# Nanobody variants against a Haloarcula DUF7344 protein

The target was a DUF7344 domain-containing protein from Haloarcula sp. Atlit-7R. Its binding site was a largely helical, polar surface rich in histidine, serine and basic residues.

Target sequence: MTNRSAFPELSDTEYHSLLSSKRRRATLVALADQEHPVDLTDLAVAVGAHETNTPASEVAVDDLVVLSLHHHHLPKMNDLGVLDYDPKTKRVR

Starting nanobody (VHH, 115 residues): QVQLQESGGGLVQPGGSLRLSCAASGSISSLDEIGWYRQPPGKQREWVATINSDGVIAYADSVKGRFAISRDNAKNTVYLQMNDLKPEDTAVYYCNAELGGLDSWGQGTQVTVSS

Predicted structure:
Amino acid sequence: MTNRSAFPELSDTEYHSLLSSKRRRATLVALADQEHPVDLTDLAVAVGAHETNTPASEVAVDDLVVLSLHHHHLPKMNDLGVLDYDPKTKRVR
Amino acid sequence: QVQLQESGGGLVQPGGSLRLSCAASGSISSLDEIGWYRQPPGKQREWVATINSDGVIAYADSVKGRFAISRDNAKNTVYLQMNDLKPEDTAVYYCNAELGGLDSWGQGTQVTVSS
Repeated sequence: MTNRSAFPELSDTEYHSLLSSKRRRATLVALADQEHPVDLTDLAVAVGAHETNTPASEVAVDDLVVLSLHHHHLPKMNDLGVLDYDPKTKRVR
Repeated sequence: QVQLQESGGGLVQPGGSLRLSCAASGSISSLDEIGWYRQPPGKQREWVATINSDGVIAYADSVKGRFAISRDNAKNTVYLQMNDLKPEDTAVYYCNAELGGLDSWGQGTQVTVSS
């Protein structure tokens, strides 16, 4: 569970909305363990690994995870200000 | 997969209002999230507003105080009331739903704010 104090700029409503998605929670955990910038494909593998409790070396890239991150989760998280996602380069800084 | 269809877009003058509708082919009360995104001309798709399964609503800063998202579970429809529209709100508006990690997208409805 992500600590509330890690996001002091968010309203309580924004914090609750950020963490309402299992995918966004897994994304935050995955980003904490990665060297930045993180490529979208590498992030999708790490998210899949976290969601399935499987080592990342055993997880293949899942196109549906990639599309969900690119079109849905990363744009929302970027606009909330919790990460910096560049959709042109597909990297999280 | 839930099928989504947006309507209500159009041409409006600055300061005007529009209400967008998103009709879903199935129940919206069981979705993890449903909401609105938009793609301005020549720019990437950006988040606008969402409602989650607990009824928690959140907005992008650029639309707070001007836009209001709501839903009618009996009609399986989500609305976006857009007030005090500005030229920078010009975009194709998309409805999005998430269930179990899977996204469904509508085809979009054009909103143009111009004098």

All structures were computer models, and all binding outcomes were predicted from them rather than measured. Numbering is sequential along each chain and follows no antibody scheme.

In the starting complex, binder Glu33 formed salt bridges with target Arg24 and Lys76, while binder Glu33, Tyr37, Glu98 and Asp103 surrounded target His72. In the binder's framework, Trp47 lay against target Lys76, Asp79 and Leu80. Each mutant was built on and compared with the reference, the best design up to that point.

## 1. Val56→Ile + Leu102→Arg

With Val56→Ile + Leu102→Arg present, the binder's hold on the target was predicted to tighten. In CDR2, Val56 had rested against target Thr13, and the larger isoleucine also reached target His16. In CDR3, Leu102 had only grazed target Leu64, and arginine found no lasting partner. The added packing or a more polar exposed side chain may have helped. Both replacements were carried forward.

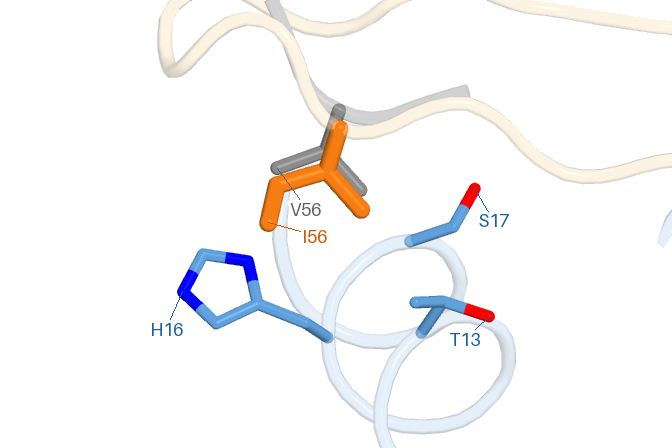
Val56→Ile beside target Thr13, His16 and Ser17, with the old side chain gray, the new one orange and target residues blue. The close-ups each come from a single predicted structure, whose polar contacts are dashed; the text goes by what most predictions agree on, which may be fewer bonds.

## 2. Ile34→Val + Asp103→Glu

The computed verdict on Ile34→Val + Asp103→Glu was beneficial. Binder position 34, in CDR1, had no persistent target contact in either form. Glu103, one methylene longer than aspartate, kept the same hydrogen bonds and packing with target Ser68 and His72. Binder Thr50 gained a hydrogen bond to target Ser17, while those from Glu33 to target His72 and from the Trp47 backbone to target Asp79 disappeared. These shifts did not clearly explain the gain. This mutant became the reference.

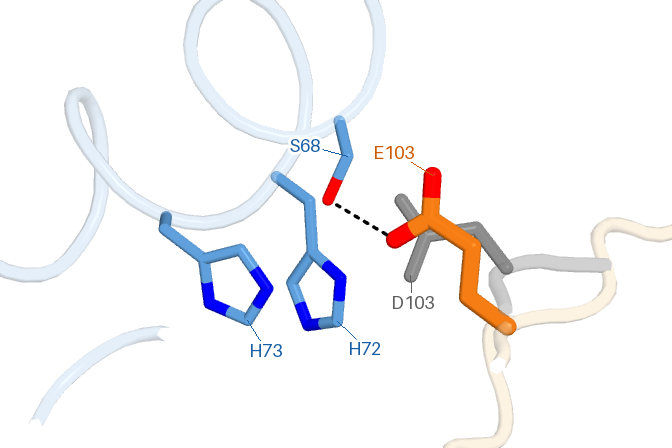
Asp103→Glu beside target Ser68, His72 and His73.

## 3. Gly100→Ser + Gly101→Tyr

Against the target, Gly100→Ser + Gly101→Tyr made for a far worse predicted binder. Both CDR3 glycines had brushed target Lys22, and Gly101 also Arg23. The mutant adopted a different pose, with the Ser100 backbone hydrogen-bonded to target His73 and Tyr101 skimming target Ser68, His72 and His73. The original fit may have needed glycine's small size or backbone freedom. The reference was retained.

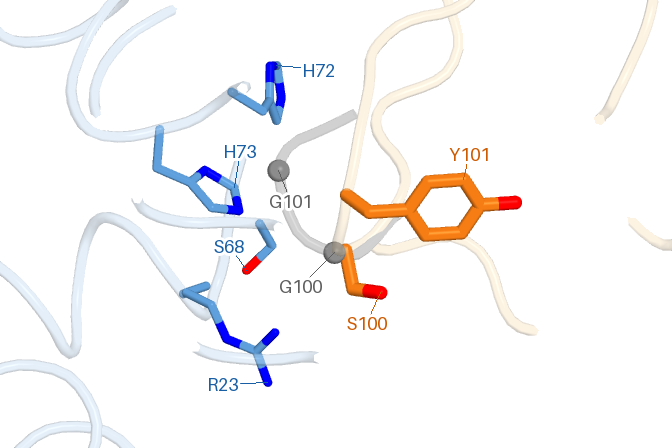
Gly100→Ser + Gly101→Tyr near target Arg23, Ser68, His72 and His73, with the old binder laid onto the new pose.

## 4. Thr50→Arg + Gly100→Tyr

Following Thr50→Arg + Gly100→Tyr, the complex was predicted to be much less stable. Thr50, in CDR2, had hydrogen-bonded to target Ser17 and Lys76, and Gly100 had sat just within reach of target Lys22. The mutant could not be placed reliably, so its contacts were unknown. Arginine plausibly brought bulk and positive charge too near target Lys76, and tyrosine may have crowded the loop. Neither was kept.

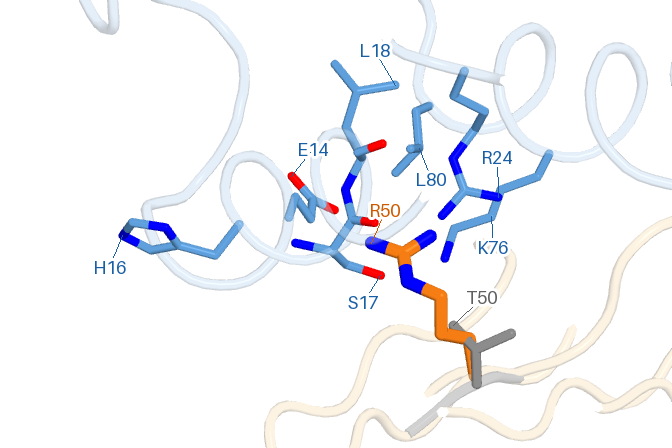
Thr50→Arg laid onto the reference pose, near target Ser17, Arg24, Lys76 and Leu80.

## 5. Glu33→Trp + Glu103→Tyr

Between Glu33→Trp + Glu103→Tyr and the reference, predicted binding strongly favored the reference. Glu33 had paired with target Arg24 and Lys76, and Glu103 had hydrogen-bonded to target Ser68 and His72. No dependable model of the new complex emerged. Exchanging two carboxylates for large neutral rings probably spoiled the match in both charge and shape.

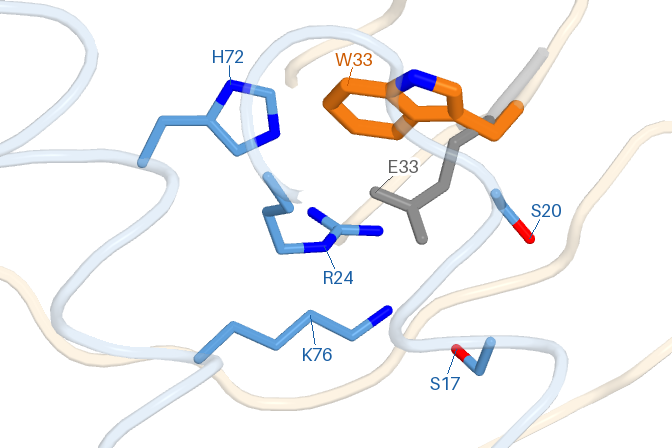
Glu33→Trp laid onto the reference pose, near target Arg24, His72 and Lys76.

## 6. Asp32→Glu + Glu98→Tyr

The predicted interface for Asp32→Glu + Glu98→Tyr was far poorer than that of the reference, which stayed in place. Asp32 had made only marginal contact with target Ser20, whereas Glu98 had hydrogen-bonded to target Ser21 and lain against Ser21 and His72. The mutant's pose was uncertain. Tyrosine was the more drastic change chemically, but its effect could not be separated from that of Glu32.

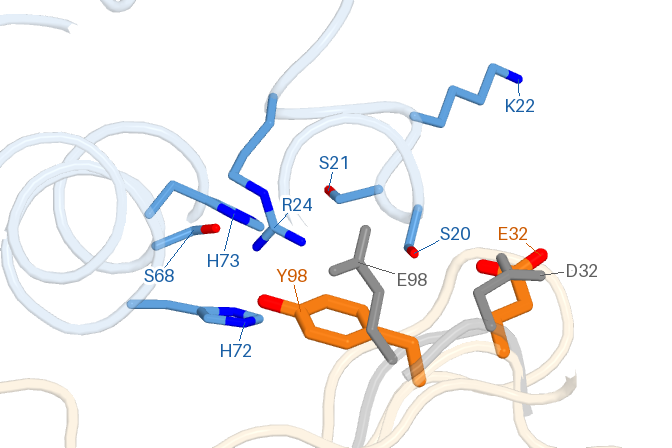
Asp32→Glu + Glu98→Tyr laid onto the reference pose, near target Ser20, Ser21, Arg24 and His72.

## 7. Asp32→Asn + Glu98→Asp

With Asp32→Asn + Glu98→Asp in place, the binder's grip was expected to loosen sharply. No trustworthy pose was found, and the mutant was dropped. Both changes were conservative, yet asparagine removed a negative charge near target Ser20, and the shorter Asp98 may have fallen short of target Ser21. Either could have mattered.

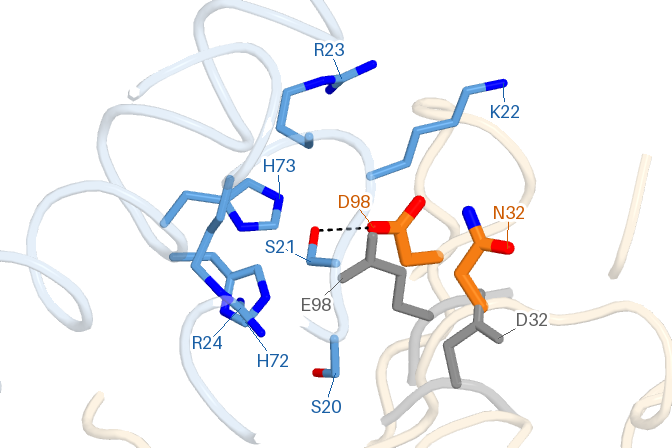
Asp32→Asn + Glu98→Asp near target Ser20, Ser21, Arg24 and His72.

## 8. Asn96→Thr + Glu103→Val

The Asn96→Thr + Glu103→Val mutant was judged detrimental to predicted binding and was not kept. Both new side chains still touched target His72, but the hydrogen bonds from Asn96 to that histidine and from Glu103 to target Ser68 and His72 were gone. Binder Glu98 traded its packing on target His72 for a salt bridge with target Arg24. That ion pair apparently did not make up for the lost polar contacts.

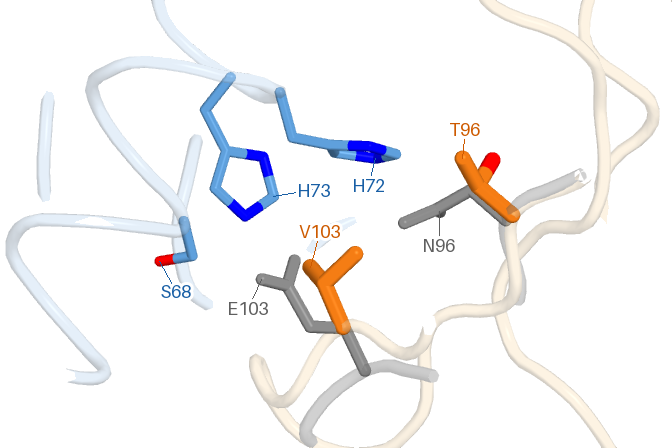
Asn96→Thr + Glu103→Val beside target Ser68, His72 and His73.

## 9. Asp54→Lys + Glu103→Asp

Asp54→Lys + Glu103→Asp made for a binder of about the same predicted strength. Binder position 54 had no regular target partner with either charge. Asp103 preserved the hydrogen bonds and packing with target Ser68 and His72, although Thr50 lost its bond to target Ser17. Either acid therefore seemed workable at position 103. The reference was unchanged.

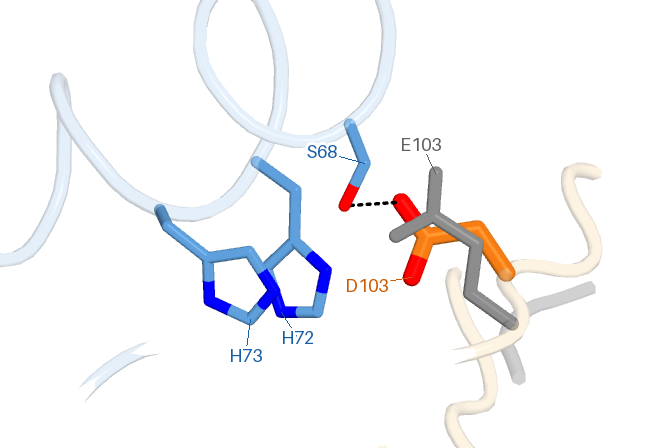
Glu103→Asp beside target Ser68, His72 and His73.

## 10. Thr50→Phe + Glu98→Gln

After Thr50→Phe + Glu98→Gln, the modelled complex was far less stable, and the pair was discarded. The binder's placement was unresolved. Phenylalanine lacked the hydroxyl through which Thr50 had engaged target Ser17 and Lys76, and it needed more room. Glutamine could in principle still have bonded to target Ser21, but it removed a negative charge beside the target's basic Lys22–Arg24 stretch.

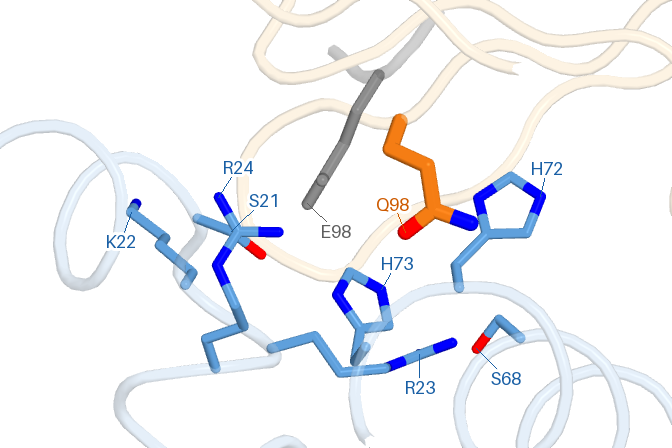
Glu98→Gln near target Ser21, Lys22, Arg23, Arg24 and His72.

## 11. Asn96→Gly + Glu98→Tyr

When Asn96→Gly + Glu98→Tyr was set against the reference, the predicted advantage went to the reference by a wide margin. Both original residues had leaned on target His72, with Asn96 hydrogen-bonding to it and Glu98 to target Ser21. The new contacts could not be established. Glycine may have left a gap beside the histidine, while tyrosine added bulk and removed a charge.

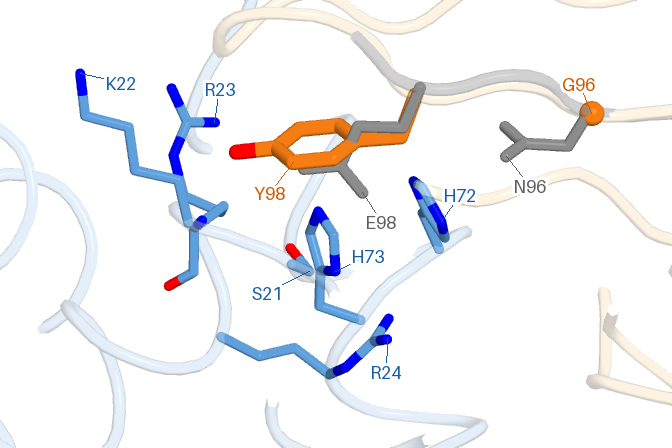
Asn96→Gly + Glu98→Tyr laid onto the reference pose, near target Ser21, Arg24, His72 and His73.

## 12. Thr50→Tyr + Glu103→Leu

The interface of Thr50→Tyr + Glu103→Leu was computed to be much worse than the reference's, and neither replacement was adopted. Thr50 had supplied hydrogen bonds to target Ser17 and Lys76, and Glu103 to target Ser68 and His72. No credible pose was obtained. Leucine's side chain could form no such bonds, and tyrosine probably held its hydroxyl too far out to stand in for threonine.

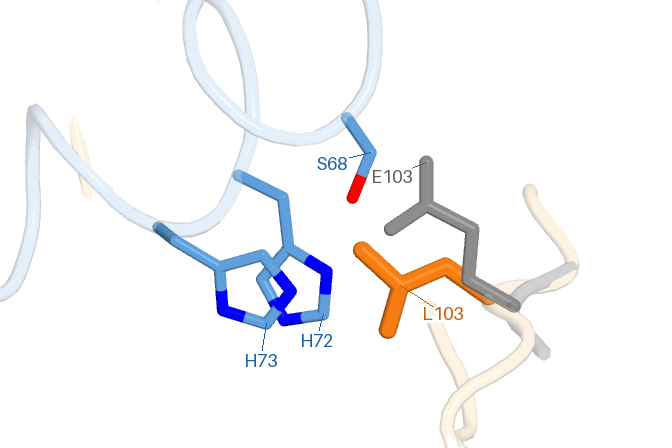
Glu103→Leu laid onto the reference pose, beside target Ser68, His72 and His73.

## 13. Ile56→Val + Tyr59→Trp

With Ile56→Val + Tyr59→Trp, the binder's hold was predicted to stay about level, so the reference stood. Ile56 had by now contacted only target Thr13, whereas Val56 also reached His16, so that contact did not require isoleucine. Tyr59 had grazed target Asp79, and tryptophan made no consistent contact. Binder Asp54 gained a hydrogen bond to target His16, Thr50 lost one to target Ser17, and Asp61 no longer sat near the like charge of target Glu14. These shifts may have cancelled out.

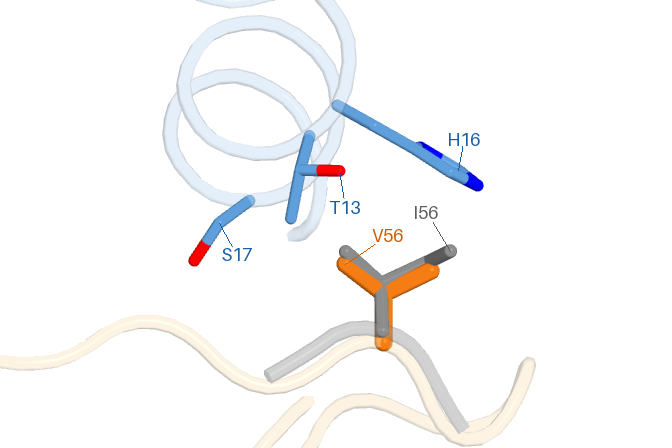
Ile56→Val beside target Thr13, His16 and Ser17.

## 14. Asn52→Ser + Glu103→Tyr

The prediction for Asn52→Ser + Glu103→Tyr was strongly detrimental, and the mutant was set aside. Asn52, in CDR2, had nestled against target Ser20 and hydrogen-bonded to it. Serine may have been too short to do so, and tyrosine may have fitted poorly where Glu103 had met target Ser68 and His72. The modelled pose was too doubtful to confirm either idea.

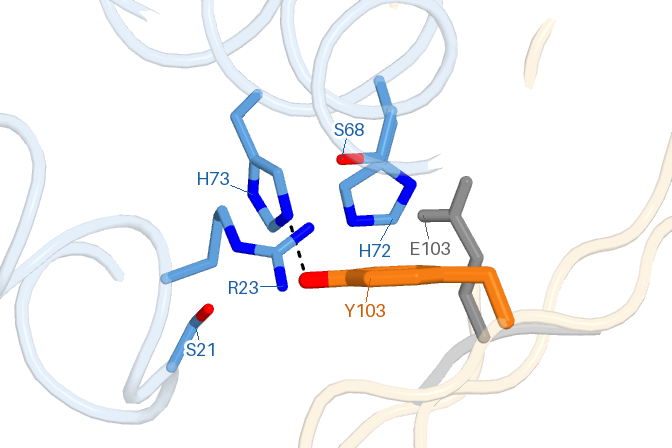
Glu103→Tyr near target Ser21, Arg23, Ser68, His72 and His73.

## 15. Asn96→Ser + Glu98→Gln

Against the target, Asn96→Ser + Glu98→Gln gave a much weaker predicted binder, which was not pursued. It had no well-defined pose. Both side chains remained polar, but position 96 lost reach toward target His72 and position 98 lost its charge beside target Ser21. Polarity alone thus appeared insufficient for this pair.

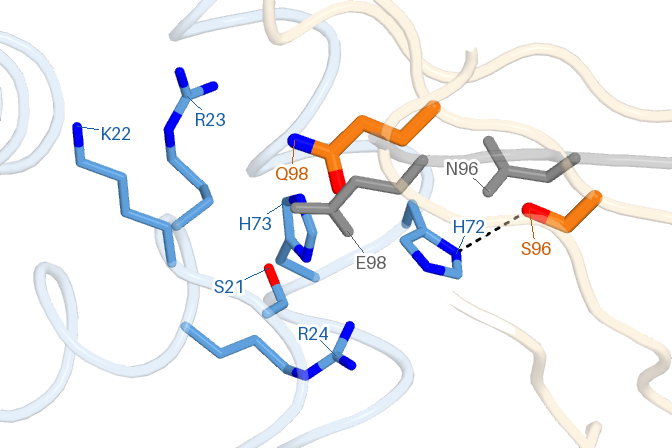
Asn96→Ser + Glu98→Gln near target Ser21, Arg24, His72 and His73.

## 16. Asn96→Ser + Glu103→Asp

Following Asn96→Ser + Glu103→Asp, the expected stability of the complex fell steeply, and the reference remained. Two side chains that had hydrogen-bonded to target His72 were shortened, and the binder could no longer be positioned with confidence. Because Asp103 had been tolerated in mutant 9, Ser96 was the likelier cause, alone or in combination with it.

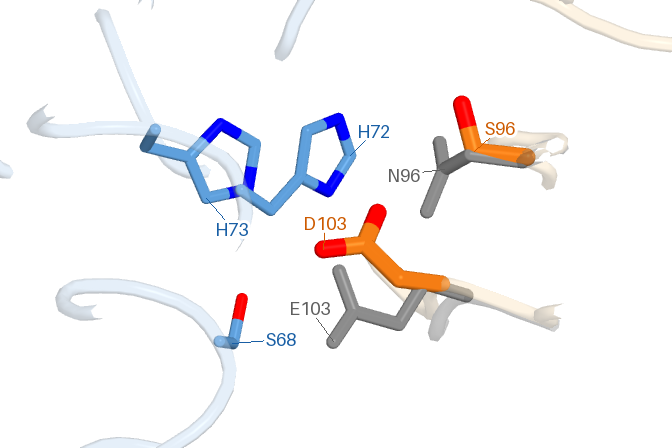
Asn96→Ser + Glu103→Asp laid onto the reference pose, beside target Ser68, His72 and His73.

## 17. Ala58→Thr + Glu103→Thr

Compared with Ala58→Thr + Glu103→Thr, the reference kept a large lead in predicted binding. Ala58 had scarcely reached target Ser17, whereas Thr58 packed against target Thr13, Glu14 and Ser17 and hydrogen-bonded to Ser17 and Lys76. Binder Thr50 lost its own bond to that serine.

Thr103 still touched target His72 but lacked glutamate's hydrogen bonds to it and to target Ser68. Binder Asn96 and Glu98 also stopped packing against the histidine, although Glu33 regained a bond to it. The losses there may have outweighed the new contacts.

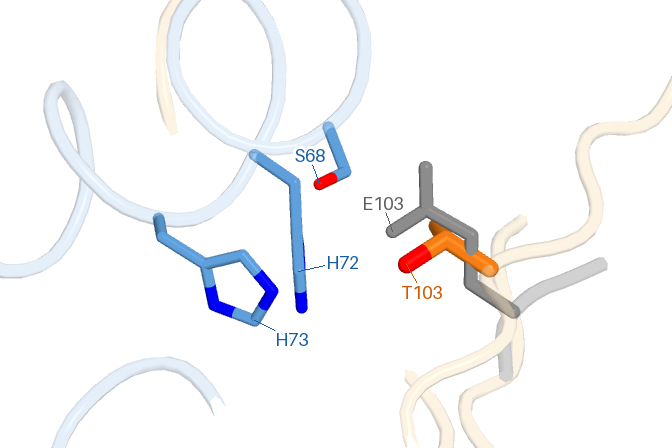
Glu103→Thr beside target Ser68, His72 and His73.

## 18. Asp32→Leu + Ile57→Ser

The interface predicted for Asp32→Leu + Ile57→Ser was far inferior to that of the reference, and the pair was rejected. Asp32 and Ile57 had only brushed target Ser20 and Thr13, respectively, and the mutant gave no reliable pose, so contacts did not explain the result. Lost negative charge or altered loop shape were both possible.

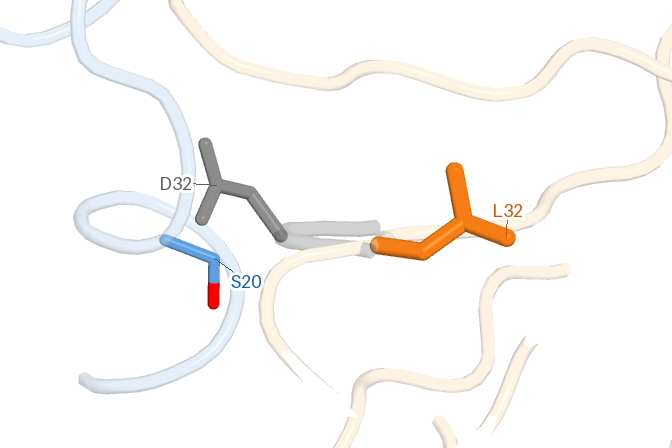
Asp32→Leu laid onto the reference pose, beside target Ser20.

## 19. Glu98→Asn + Glu103→Asn

With Glu98→Asn + Glu103→Asn present, the binder's hold was predicted to weaken greatly, and neither replacement was retained. Between them, the glutamates had hydrogen-bonded to target Ser21, Ser68 and His72. The mutant's binding geometry remained undetermined. The shorter, neutral amides probably gave up both reach and attraction to the nearby basic residues.

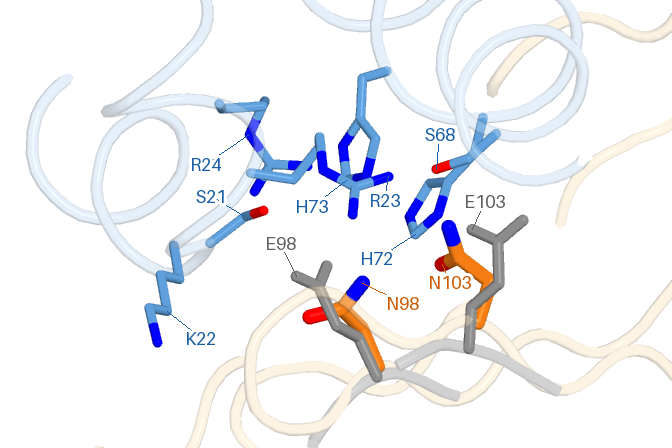
Glu98→Asn + Glu103→Asn laid onto the reference pose, near target Ser21, Arg23, Ser68 and His72.

## The best design and what the target favored

Mutant 2 was the best design overall. It carried Ile34→Val + Val56→Ile + Leu102→Arg + Asp103→Glu and was predicted to bind far better than the starting nanobody, with a confidently modelled interface.

Final sequence: QVQLQESGGGLVQPGGSLRLSCAASGSISSLDEVGWYRQPPGKQREWVATINSDGIIAYADSVKGRFAISRDNAKNTVYLQMNDLKPEDTAVYYCNAELGGRESWGQGTQVTVSS

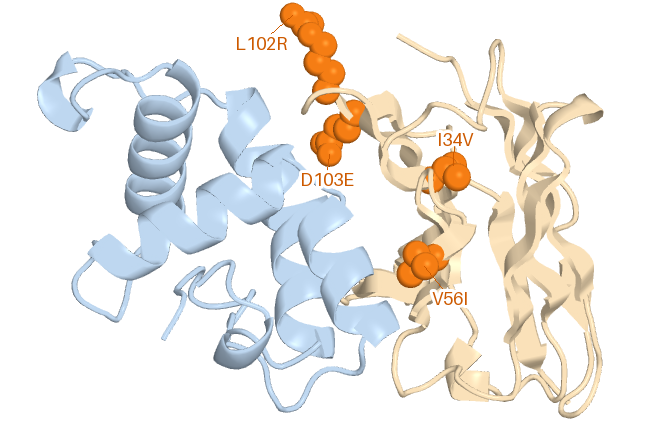
The whole final complex, with the target pale blue, the binder pale orange and side chains that differ from the start as orange spheres.

The predictions favored a polar cradle around target His72, built from binder Tyr37, Asn96, Glu98 and an acid at position 103, either glutamate or aspartate. They also favored Glu33 opposite target Arg24 and Lys76, the small hydroxyl-bearing Thr50 between target Ser17 and Lys76, and Asn52 at target Ser20. Either isoleucine or valine at binder position 56 served against target Thr13.

The binder's framework supplied further contacts that, like those of Tyr37, were never varied. These included Trp47 on target Lys76, Asp79 and Leu80, Trp105 on target His71 and His72, and Lys64 paired with target Glu14.

Predicted binding suffered in every mutant that removed the acid at binder position 33 or 103, replaced Asp32, Asn96 or Glu98, put a bulky residue at position 50, or added side chains at Gly100 and Gly101. Changes at the peripheral positions 54 and 59 were tolerated. Because all replacements came in pairs, these single-position preferences remained inferences. Overall, the models favored keeping the charge and reach of the existing polar network over adding bulk or new contacts at its expense.